Scientist: A tryptophan on a loop, near a helix rich in nonpolar side chains, marks this site on the type IV secretion protein Rhs from Psychrobacter.

The target sequence is: MSRKEIDCGNRHLTEKNNSDHKCIEVDAGRKLTSGEESLIKEMFGNNIDFKTVRIYNRKLWSKQKDTMAIAPNGSIYFAPKVHKKDFSLASDTSKHFFIHEMTHVWQHQNGQMVVLRAVSEQIFIEYPSQKLGLGHGAYKYELDQTKTLLDYGIEQQASIVADYWALKNGLHIELRNSIRATNRSEAYLTHYIIVVDEIIKK

The starting minibinder, 71 residues long, is: MSIEEIKERLERKVSKGDPDAIELAFLMKEAAEGEDPNAKKELAEFLEKLRKENPTIYEDGKRLVDRFLGR

Folding the sequences together gives this model.
């Protein structure tokens, strides 16, 4: 919580701290950019309160992997290697990653226990699947038109929403968690619409 | 206190940004995933640290680890 935890990517120098630190940034992390807000509104409409969201260009804890972001409390901590100053100007893969994490922000704002639900689901879904040789992770999913988004696991929901964004926009990024990743048909996009839109837009 | 009540209590601490609660939760997640062969060792070491430095979170964490990861 001190200024000493500020990352080095964005310099907001003060007279008192420039010589003692690699860089100084505002204590509270950055707000979403207008481009980032527009990107997320495409998927969620007005169902995320952006004013409460902060983006940190730092690991939350020392063993966070260099390729990881975590969204434990309605804000997002990106490891510096994967942080972008504005995800709306970044690659489609980075936007997909950002939308995944912002879905956890939405889940948090809707009262879900994002982190501990993820732990429980890893134990109860992943372990039986591995024992039976099915290879399914807590992230892998196959859409079922009889379900809504909330019927899926917490990480599956975030994968579904990010994948839907990629398909909706005709993007050719890899959908690693979809069991039907090669199906790009309009009929398959309709499955995402049925499962997702009414839930994330109200 | 039920396991569900302990999960809710720990989640509230995670939501408030408690660094011990957050590290515990992610170490449990990594241990449950089974991909990192050191994950269970790291969790056990962190629990031992908590036993001394943050007994309240230790007690909640041990209950969850025993229930979900210790059989």
């Amino acid at each position: 919580m001190s200024r000493k935890e500020i990352d080095c990517g964005n310099r907001h120098l003060t007279e008192k701290n420039n010589s003692d630190h690699k860089c100084i940034e505002v204590d509270a992390g950055r707000k979403l950019t207008s481009g980032e807000e527009s990107l997320i509104k495409e998927m969620f409409g007005n169902n995320i309160d952006f004013k409460t969201v902060r983006i940190y260009n730092r690991k939350l804890w020392s063993k966070q992997k260099d390729t990881m972001a975590i969204a434990p409390n309605g804000s997002i901590y990106f490891a510096p290697k994967v942080h972008k100053k504005d995800f709306s100007l970044a690659s489609d893969t980075s936007k997909h990653f950002f939308i995944h994490e912002m879905t956890h922000v939405w889940q948090h704002q809707n009262g879900q226990m994002v982190v501990l639900r993820a732990v429980s689901e890893q134990i109860f879904i992943e372990y039986p699947s591995q024992k039976l040789g099915l290879g399914h992770g807590a992230y892998k999913y196959e859409l079922d038109q009889t379900k809504t988004l909330l019927d899926y696991g917490i990480e599956q929901q975030a994968s579904i929403v990010a994948d839907y964004w990629a398909l909706k926009n005709g993007l050719h990024i890899e959908l690693r968690n979809s069991i039907r990743a090669t199906n790009r048909s309009e009929a398959y996009l309709t499955h995402y619409i049925i499962v997702v839109d009414e839930i994330i837009k109200k | 206190m039920s396991i569900e009540e302990i999960k809710e209590r720990l989640e509230r601490k995670v939501s408030k940004g408690d660094p011990d609660a957050i590290e515990l939760a992610f170490l449990m997640k990594e241990a449950a995933e089974g991909e990192d062969p050191n994950a269970k060792k790291e969790l056990a070491e962190f629990l031992e640290k908590l036993r001394k430095e943050n007994p309240t979170i230790y007690e909640d964490g041990k209950r969850l680890v025993d229930r979900f990861l210790g059989r």

How are changes to the binder judged?

Colleague: Every structure and effect here comes from a computed prediction of the interface, with nothing measured in a lab. Each candidate is built on the best design so far, the incumbent, and compared with it.

Scientist: Then what does Leu69Phe do, in the binder's fourth helix?

Colleague: The starting design has no reliable placement on the target, so Leu69 has no partners to name. This candidate is predicted to bind far more tightly and becomes the incumbent. Phe69 rests against the target's Ile123, suggesting that the larger ring supplies a hydrophobic anchor.

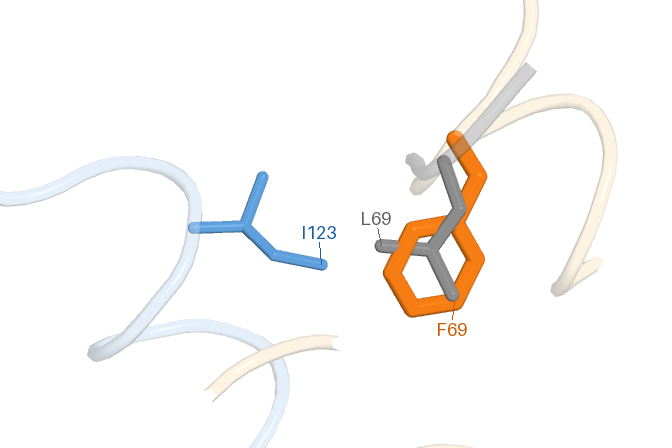
Leu69Phe beside target Ile123, with the old side chain in gray, the new one in orange and target residues in blue. Here and below, any dashes link polar atoms that lie close in one sampled model; the text follows the consensus of the predictions, so the two can differ.

Scientist: In helix 2, Ile22 lies against the target's Leu60. What about Ile22Glu?

Colleague: The modelled interaction gets much weaker, so Ile22 stays. The binder can no longer be placed with confidence. A likely cause is that a carboxylate makes a poor neighbor for leucine, which cannot replace the water around the charge.

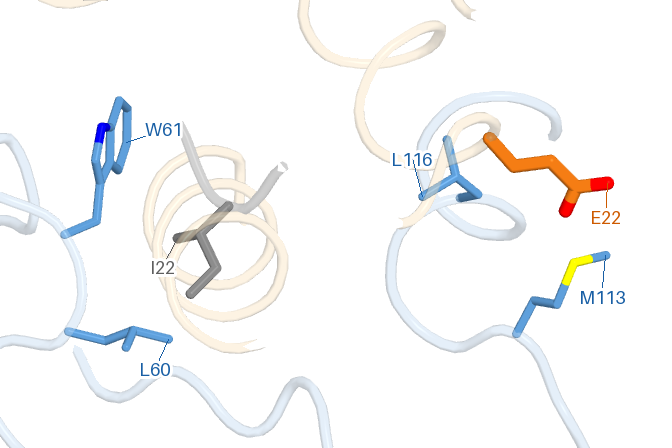
Ile22Glu overlaid on the incumbent's pose, with target Leu60, Trp61, Met113 and Leu116.

Scientist: Val14, in helix 1, just grazes the target's Pro72 and Asn73. How does Val14Ile fare?

Colleague: It is predicted to stabilize the complex and is carried forward. Ile14 meets target Pro72 and Leu116, with a backbone hydrogen bond to Asn73. The extra carbon probably fills a gap, though other contacts shift too: binder Ala25 gains target Val115, while binder Lys7 leaves target Met113 and Leu116.

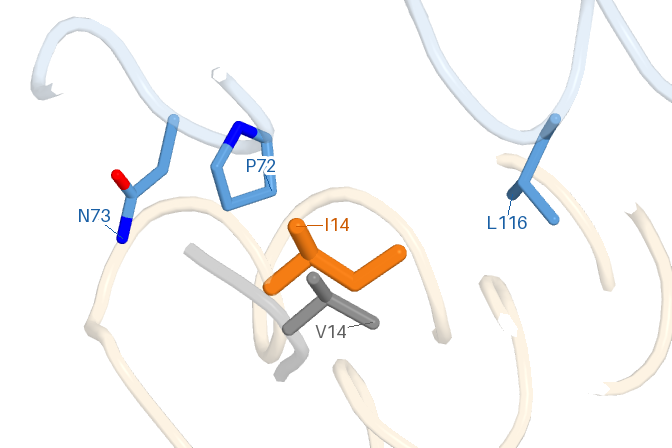
Val14Ile with target Pro72, Asn73 and Leu116.

Scientist: And Phe26Tyr? That helix 2 ring contacts the target's Trp61, Met68 and Ile70.

Colleague: Predicted binding tightens, making this the incumbent. On the target, Tyr26 keeps Trp61 and Ile70 and trades Met68 for Pro72 and Val115. No hydrogen bond appears for the hydroxyl, so the benefit may lie in how the ring is seated.

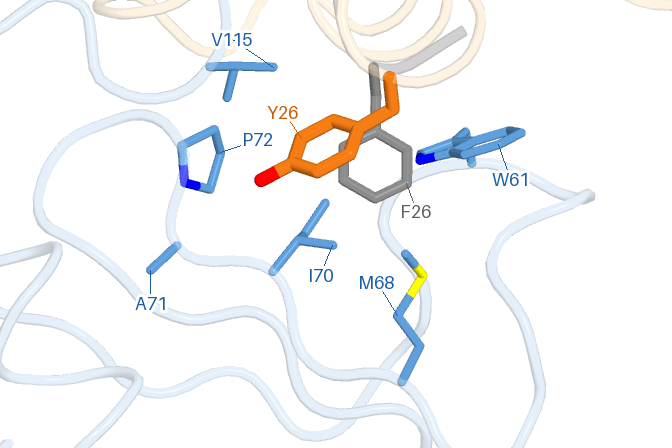
Phe26Tyr among target Trp61, Met68, Ile70, Pro72 and Val115.

Scientist: Its neighbor Ala25 sits on the target's Val115. What happens with Ala25Asp?

Colleague: That is predicted to destabilize the complex greatly, and it is dropped. Asp25 touches target Leu116 and hydrogen bonds to its backbone, but the binder shifts, taking its Glu8 and Glu11 off target Met113. A larger, charged group seems hard to accommodate in this nonpolar spot.

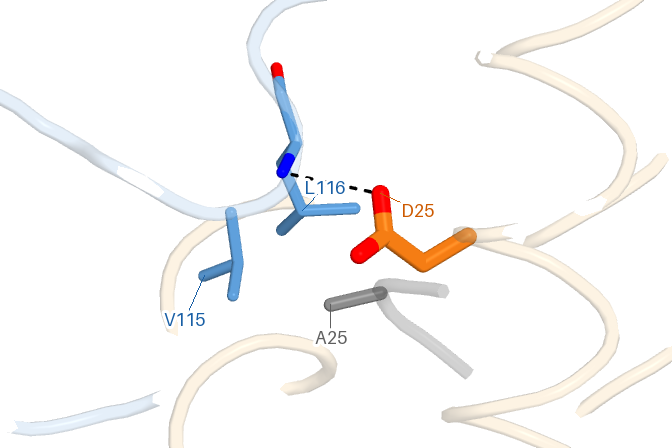
Ala25Asp with target Val115 and Leu116.

Scientist: Glu11Asp shortens a helix 1 side chain that leans on the target's Met113. Does that matter?

Colleague: The modelled interaction gets stronger, and Asp11 joins the incumbent. It still contacts Met113, as binder Lys7 now does again, and binder Glu23 gains hydrogen bonds to target Ser62. Some packing elsewhere is lost, but the shorter acid may let the helices settle more favorably.

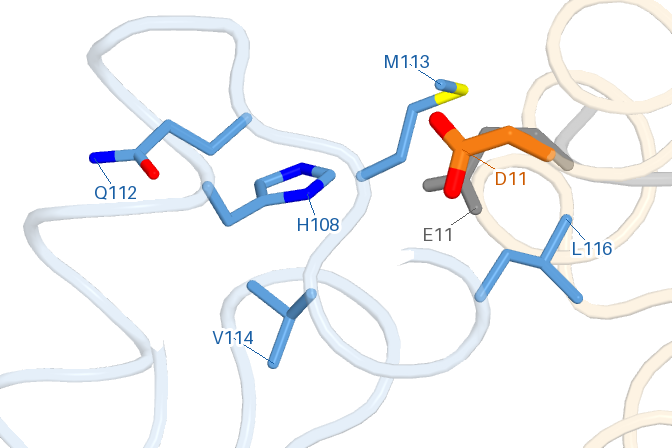
Glu11Asp with target His108, Gln112, Met113, Val114 and Leu116.

Scientist: Over in helix 4, Arg67 touches the target's Phe124. What comes of Arg67Leu?

Colleague: The candidate is predicted to bind more weakly, so arginine remains. Leu67 also touches Phe124, and the local contacts don't explain the decline. Among the rearrangements farther away, binder Glu23 loses its hydrogen bonds to target Ser62, which might contribute.

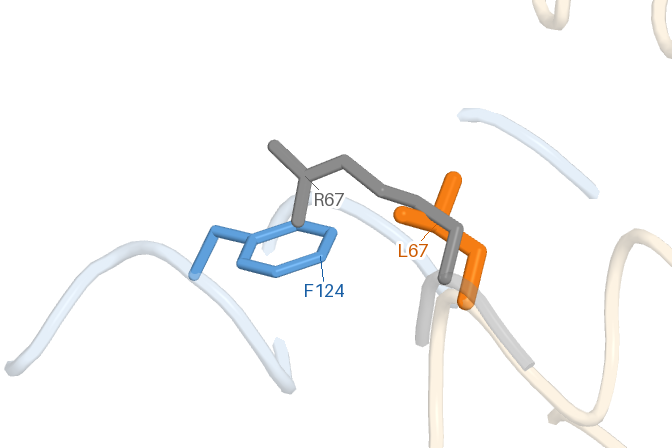
Arg67Leu next to target Phe124.

Scientist: Take Glu23 itself, in helix 2, bonded to the side chain and backbone of target Ser62. What does Glu23Leu give?

Colleague: Predicted binding is about the same, and the incumbent stands. Leu23 nestles against target Leu60 and Trp61, while binder Tyr26 exchanges several of its partners for target Gln64. New hydrophobic contact plausibly offsets what is lost.

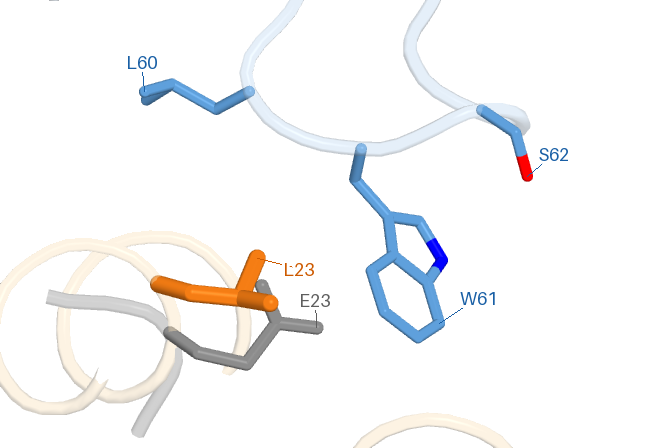
Glu23Leu with target Leu60, Trp61 and Ser62.

Scientist: Farther along helix 2, Ala32 meets the target's Gln122 and Ile123. How about Ala32Phe?

Colleague: The complex is predicted to be much less stable, so the change is discarded. Phe32 keeps those partners and adds target Val119, but binder Phe69 loses target Ile123. The new ring may crowd out that anchor.

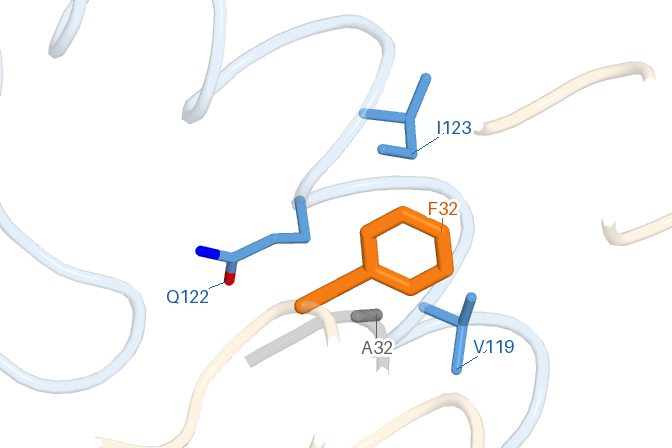
Ala32Phe with target Val119, Gln122 and Ile123.

Scientist: Next door, Glu33 lies against the target's Gln122 and His136. What is the effect of Glu33Gln?

Colleague: The modelled interaction is essentially unchanged, and Glu33 stays. Gln33 only brushes the same residues, which suggests that neither the charge nor close packing here contributes much.

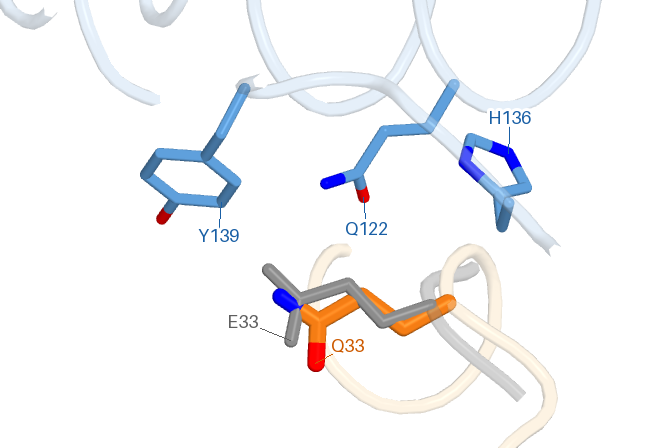
Glu33Gln with target Gln122, His136 and Tyr139.

Scientist: Glu42, in helix 3, contacts the target's Lys63 and forms a salt bridge with it. And Glu42Met?

Colleague: There is little difference in predicted binding, so the incumbent holds. Met42 lies along Lys63 without the salt bridge. Ion pairs accessible to water often bring little net benefit, and that may apply here.

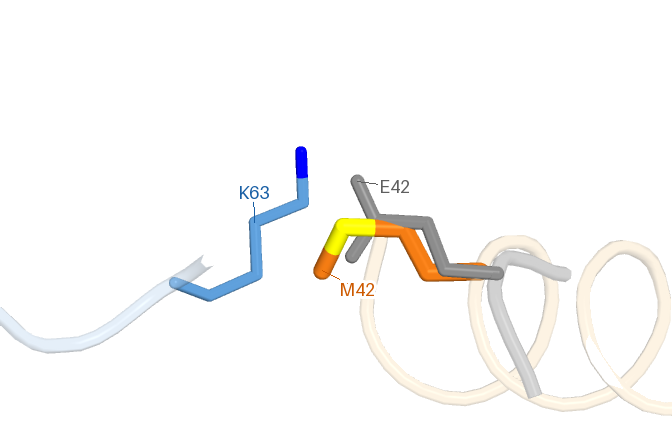
Glu42Met beside target Lys63.

Scientist: Back at Ala25, facing the target's Val115, what does Ala25Phe do?

Colleague: It is predicted to bind far more weakly and is set aside. Phe25 reaches target Val115, Leu116 and Val119, but binder Lys7 and Leu10 lose their packing, and Ile14 loses its hydrogen bond to target Asn73. The ring probably wedges helix 1 out of position.

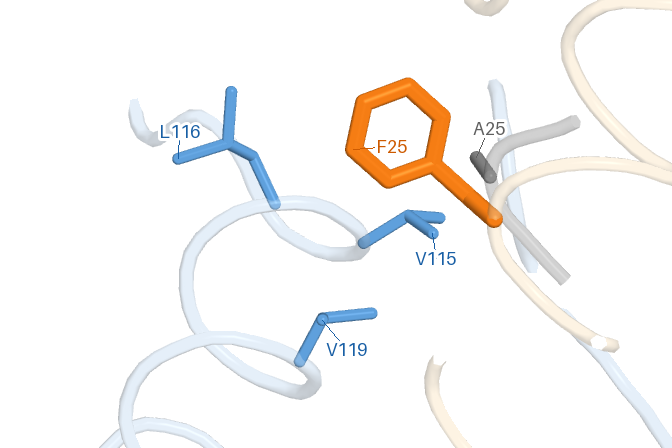
Ala25Phe with target Val115, Leu116 and Val119.

Scientist: Lys7Asp reverses a charge in helix 1, where the lysine touches target Met113. What follows?

Colleague: A large destabilization is predicted, and Lys7 is retained. Asp7 still touches Met113, so the contacts offer no clear explanation. One possibility is repulsion from the binder's own Glu8 and Asp11 nearby.

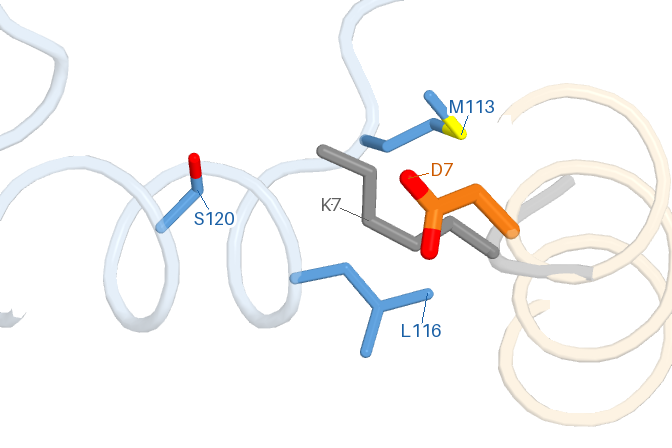
Lys7Asp with target Met113, Leu116 and Ser120.

Scientist: Ser15, in the same helix, makes only glancing contact with the target's Asn73 and His108. How does Ser15Tyr turn out?

Colleague: The modelled interaction weakens sharply, leaving serine in place. Tyr15 presses against His108. Its bulk may be awkward there, though the contacts alone don't account for the drop.

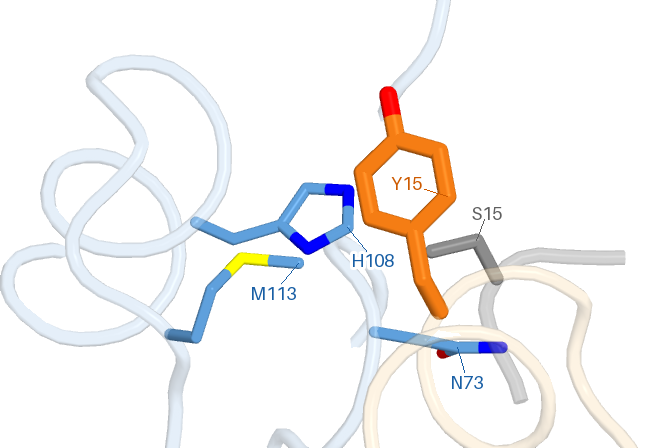
Ser15Tyr with target Asn73, His108 and Met113.

Scientist: What if Asp11, against the target's Met113, takes the change Asp11Val?

Colleague: Predicted binding is far weaker, so Asp11 stays. No dependable bound arrangement emerges, which makes any reason tentative. Both acids tried here allow a defined complex, so polarity may matter, or valine's branching near the backbone may suit the helix poorly.

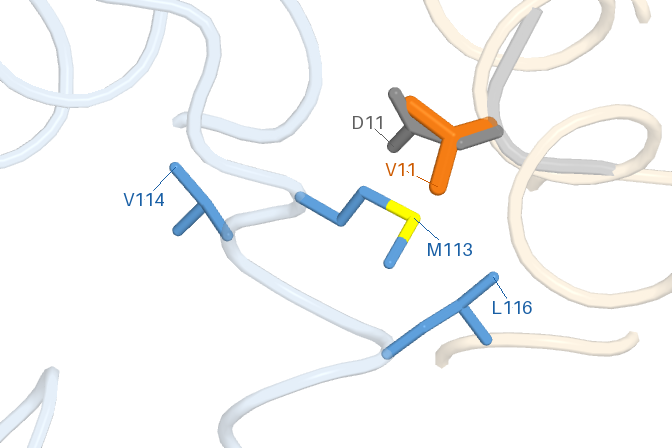
Asp11Val overlaid on the incumbent's pose, with target Met113, Val114 and Leu116.

Scientist: Consider Ala25Leu, again where alanine meets the target's Val115. How does it compare?

Colleague: It is predicted to destabilize the complex severely and is not kept. Leu25 spans target Val115, Leu116 and Val119. Other contacts form, but binder Leu10 and Ile14 come off Leu116, and Lys7 off target Met113. Since acidic, aromatic and aliphatic replacements all disturb helix 1, size looks like the shared problem.

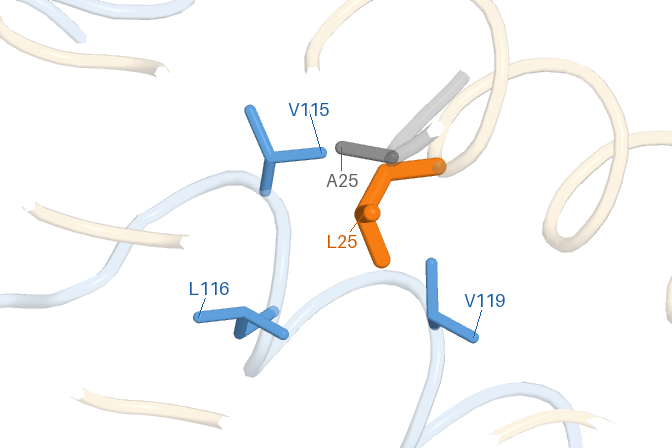
Ala25Leu with target Val115, Leu116 and Val119.

Scientist: And Ala32Leu, at the alanine touching the target's Gln122 and Ile123?

Colleague: The modelled interaction gets much weaker, so Ala32 remains. Leu32 adds target Val119, but binder Arg67 and Phe68 lose target Phe124, and binder Phe69 loses Ile123. As with phenylalanine, added bulk here appears to displace helix 4.

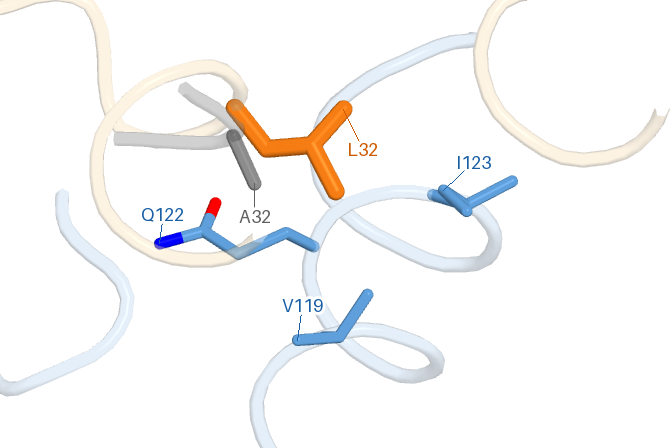
Ala32Leu with target Val119, Gln122 and Ile123.

Scientist: The binder's Phe68, in helix 4, covers the target's Val119, Ser120, Ile123 and Phe124. What does Phe68Trp do?

Colleague: This candidate is predicted to bind more tightly and takes over as incumbent. Trp68 keeps those partners and extends to target Leu116, although binder Arg67 lets go of Phe124. The broader indole ring probably buries more of the target helix's nonpolar face.

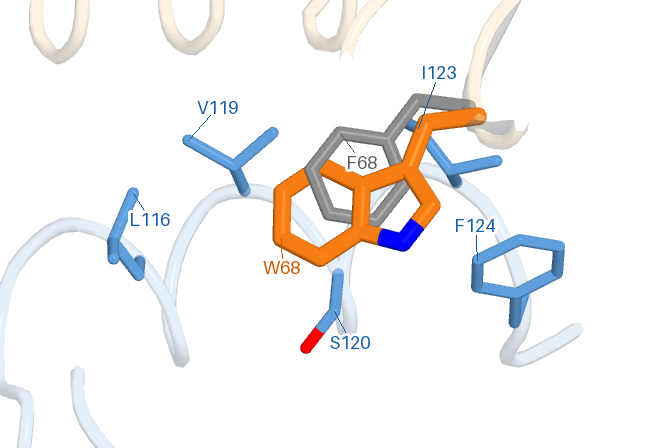
Phe68Trp with target Leu116, Val119, Ser120, Ile123 and Phe124.

Scientist: Which design comes out best overall?

Colleague: The one carrying Glu11Asp+Val14Ile+Phe26Tyr+Phe68Trp+Leu69Phe. It is predicted to bind far more tightly than the start, with a confidently modelled interface.

Its sequence is: MSIEEIKERLDRKISKGDPDAIELAYLMKEAAEGEDPNAKKELAEFLEKLRKENPTIYEDGKRLVDRWFGR

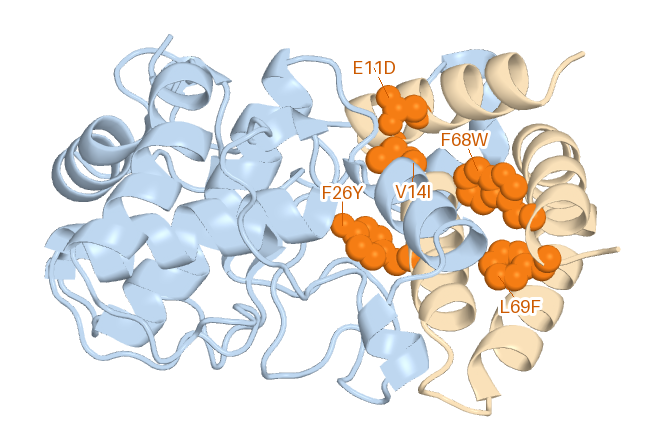
The whole final complex, with the target in pale blue, the binder in pale orange and side chains that differ from the start as orange spheres.

Scientist: So what does this target want from a binder?

Colleague: The predictions favor large aromatics at binder positions 68 and 69, covering the target helix from Leu116 to Phe124. Against the target's loops they favor well-fitted hydrophobic surfaces: binder Ile22 on target Leu60, binder Tyr26 on target Trp61, Ile70 and Pro72, and binder Ile14 between target Pro72 and Leu116. Beside target Met113, the preferred binder residues among those tried are Lys7 and the short, acidic Asp11.

Scientist: Where is there freedom, and what should a designer avoid?

Colleague: Binder positions 23, 33 and 42 each tolerate the uncharged replacement tried. The predictions disfavor an acid at 7 or 22, valine at 11, tyrosine at 15 and, less strongly, leucine at 67. Most consistently, they favor keeping alanine at 25 and 32, where helix 2 lies close to the target. Bulky side chains there touch more of the target themselves, but cost the flanking binder helices some of their contacts.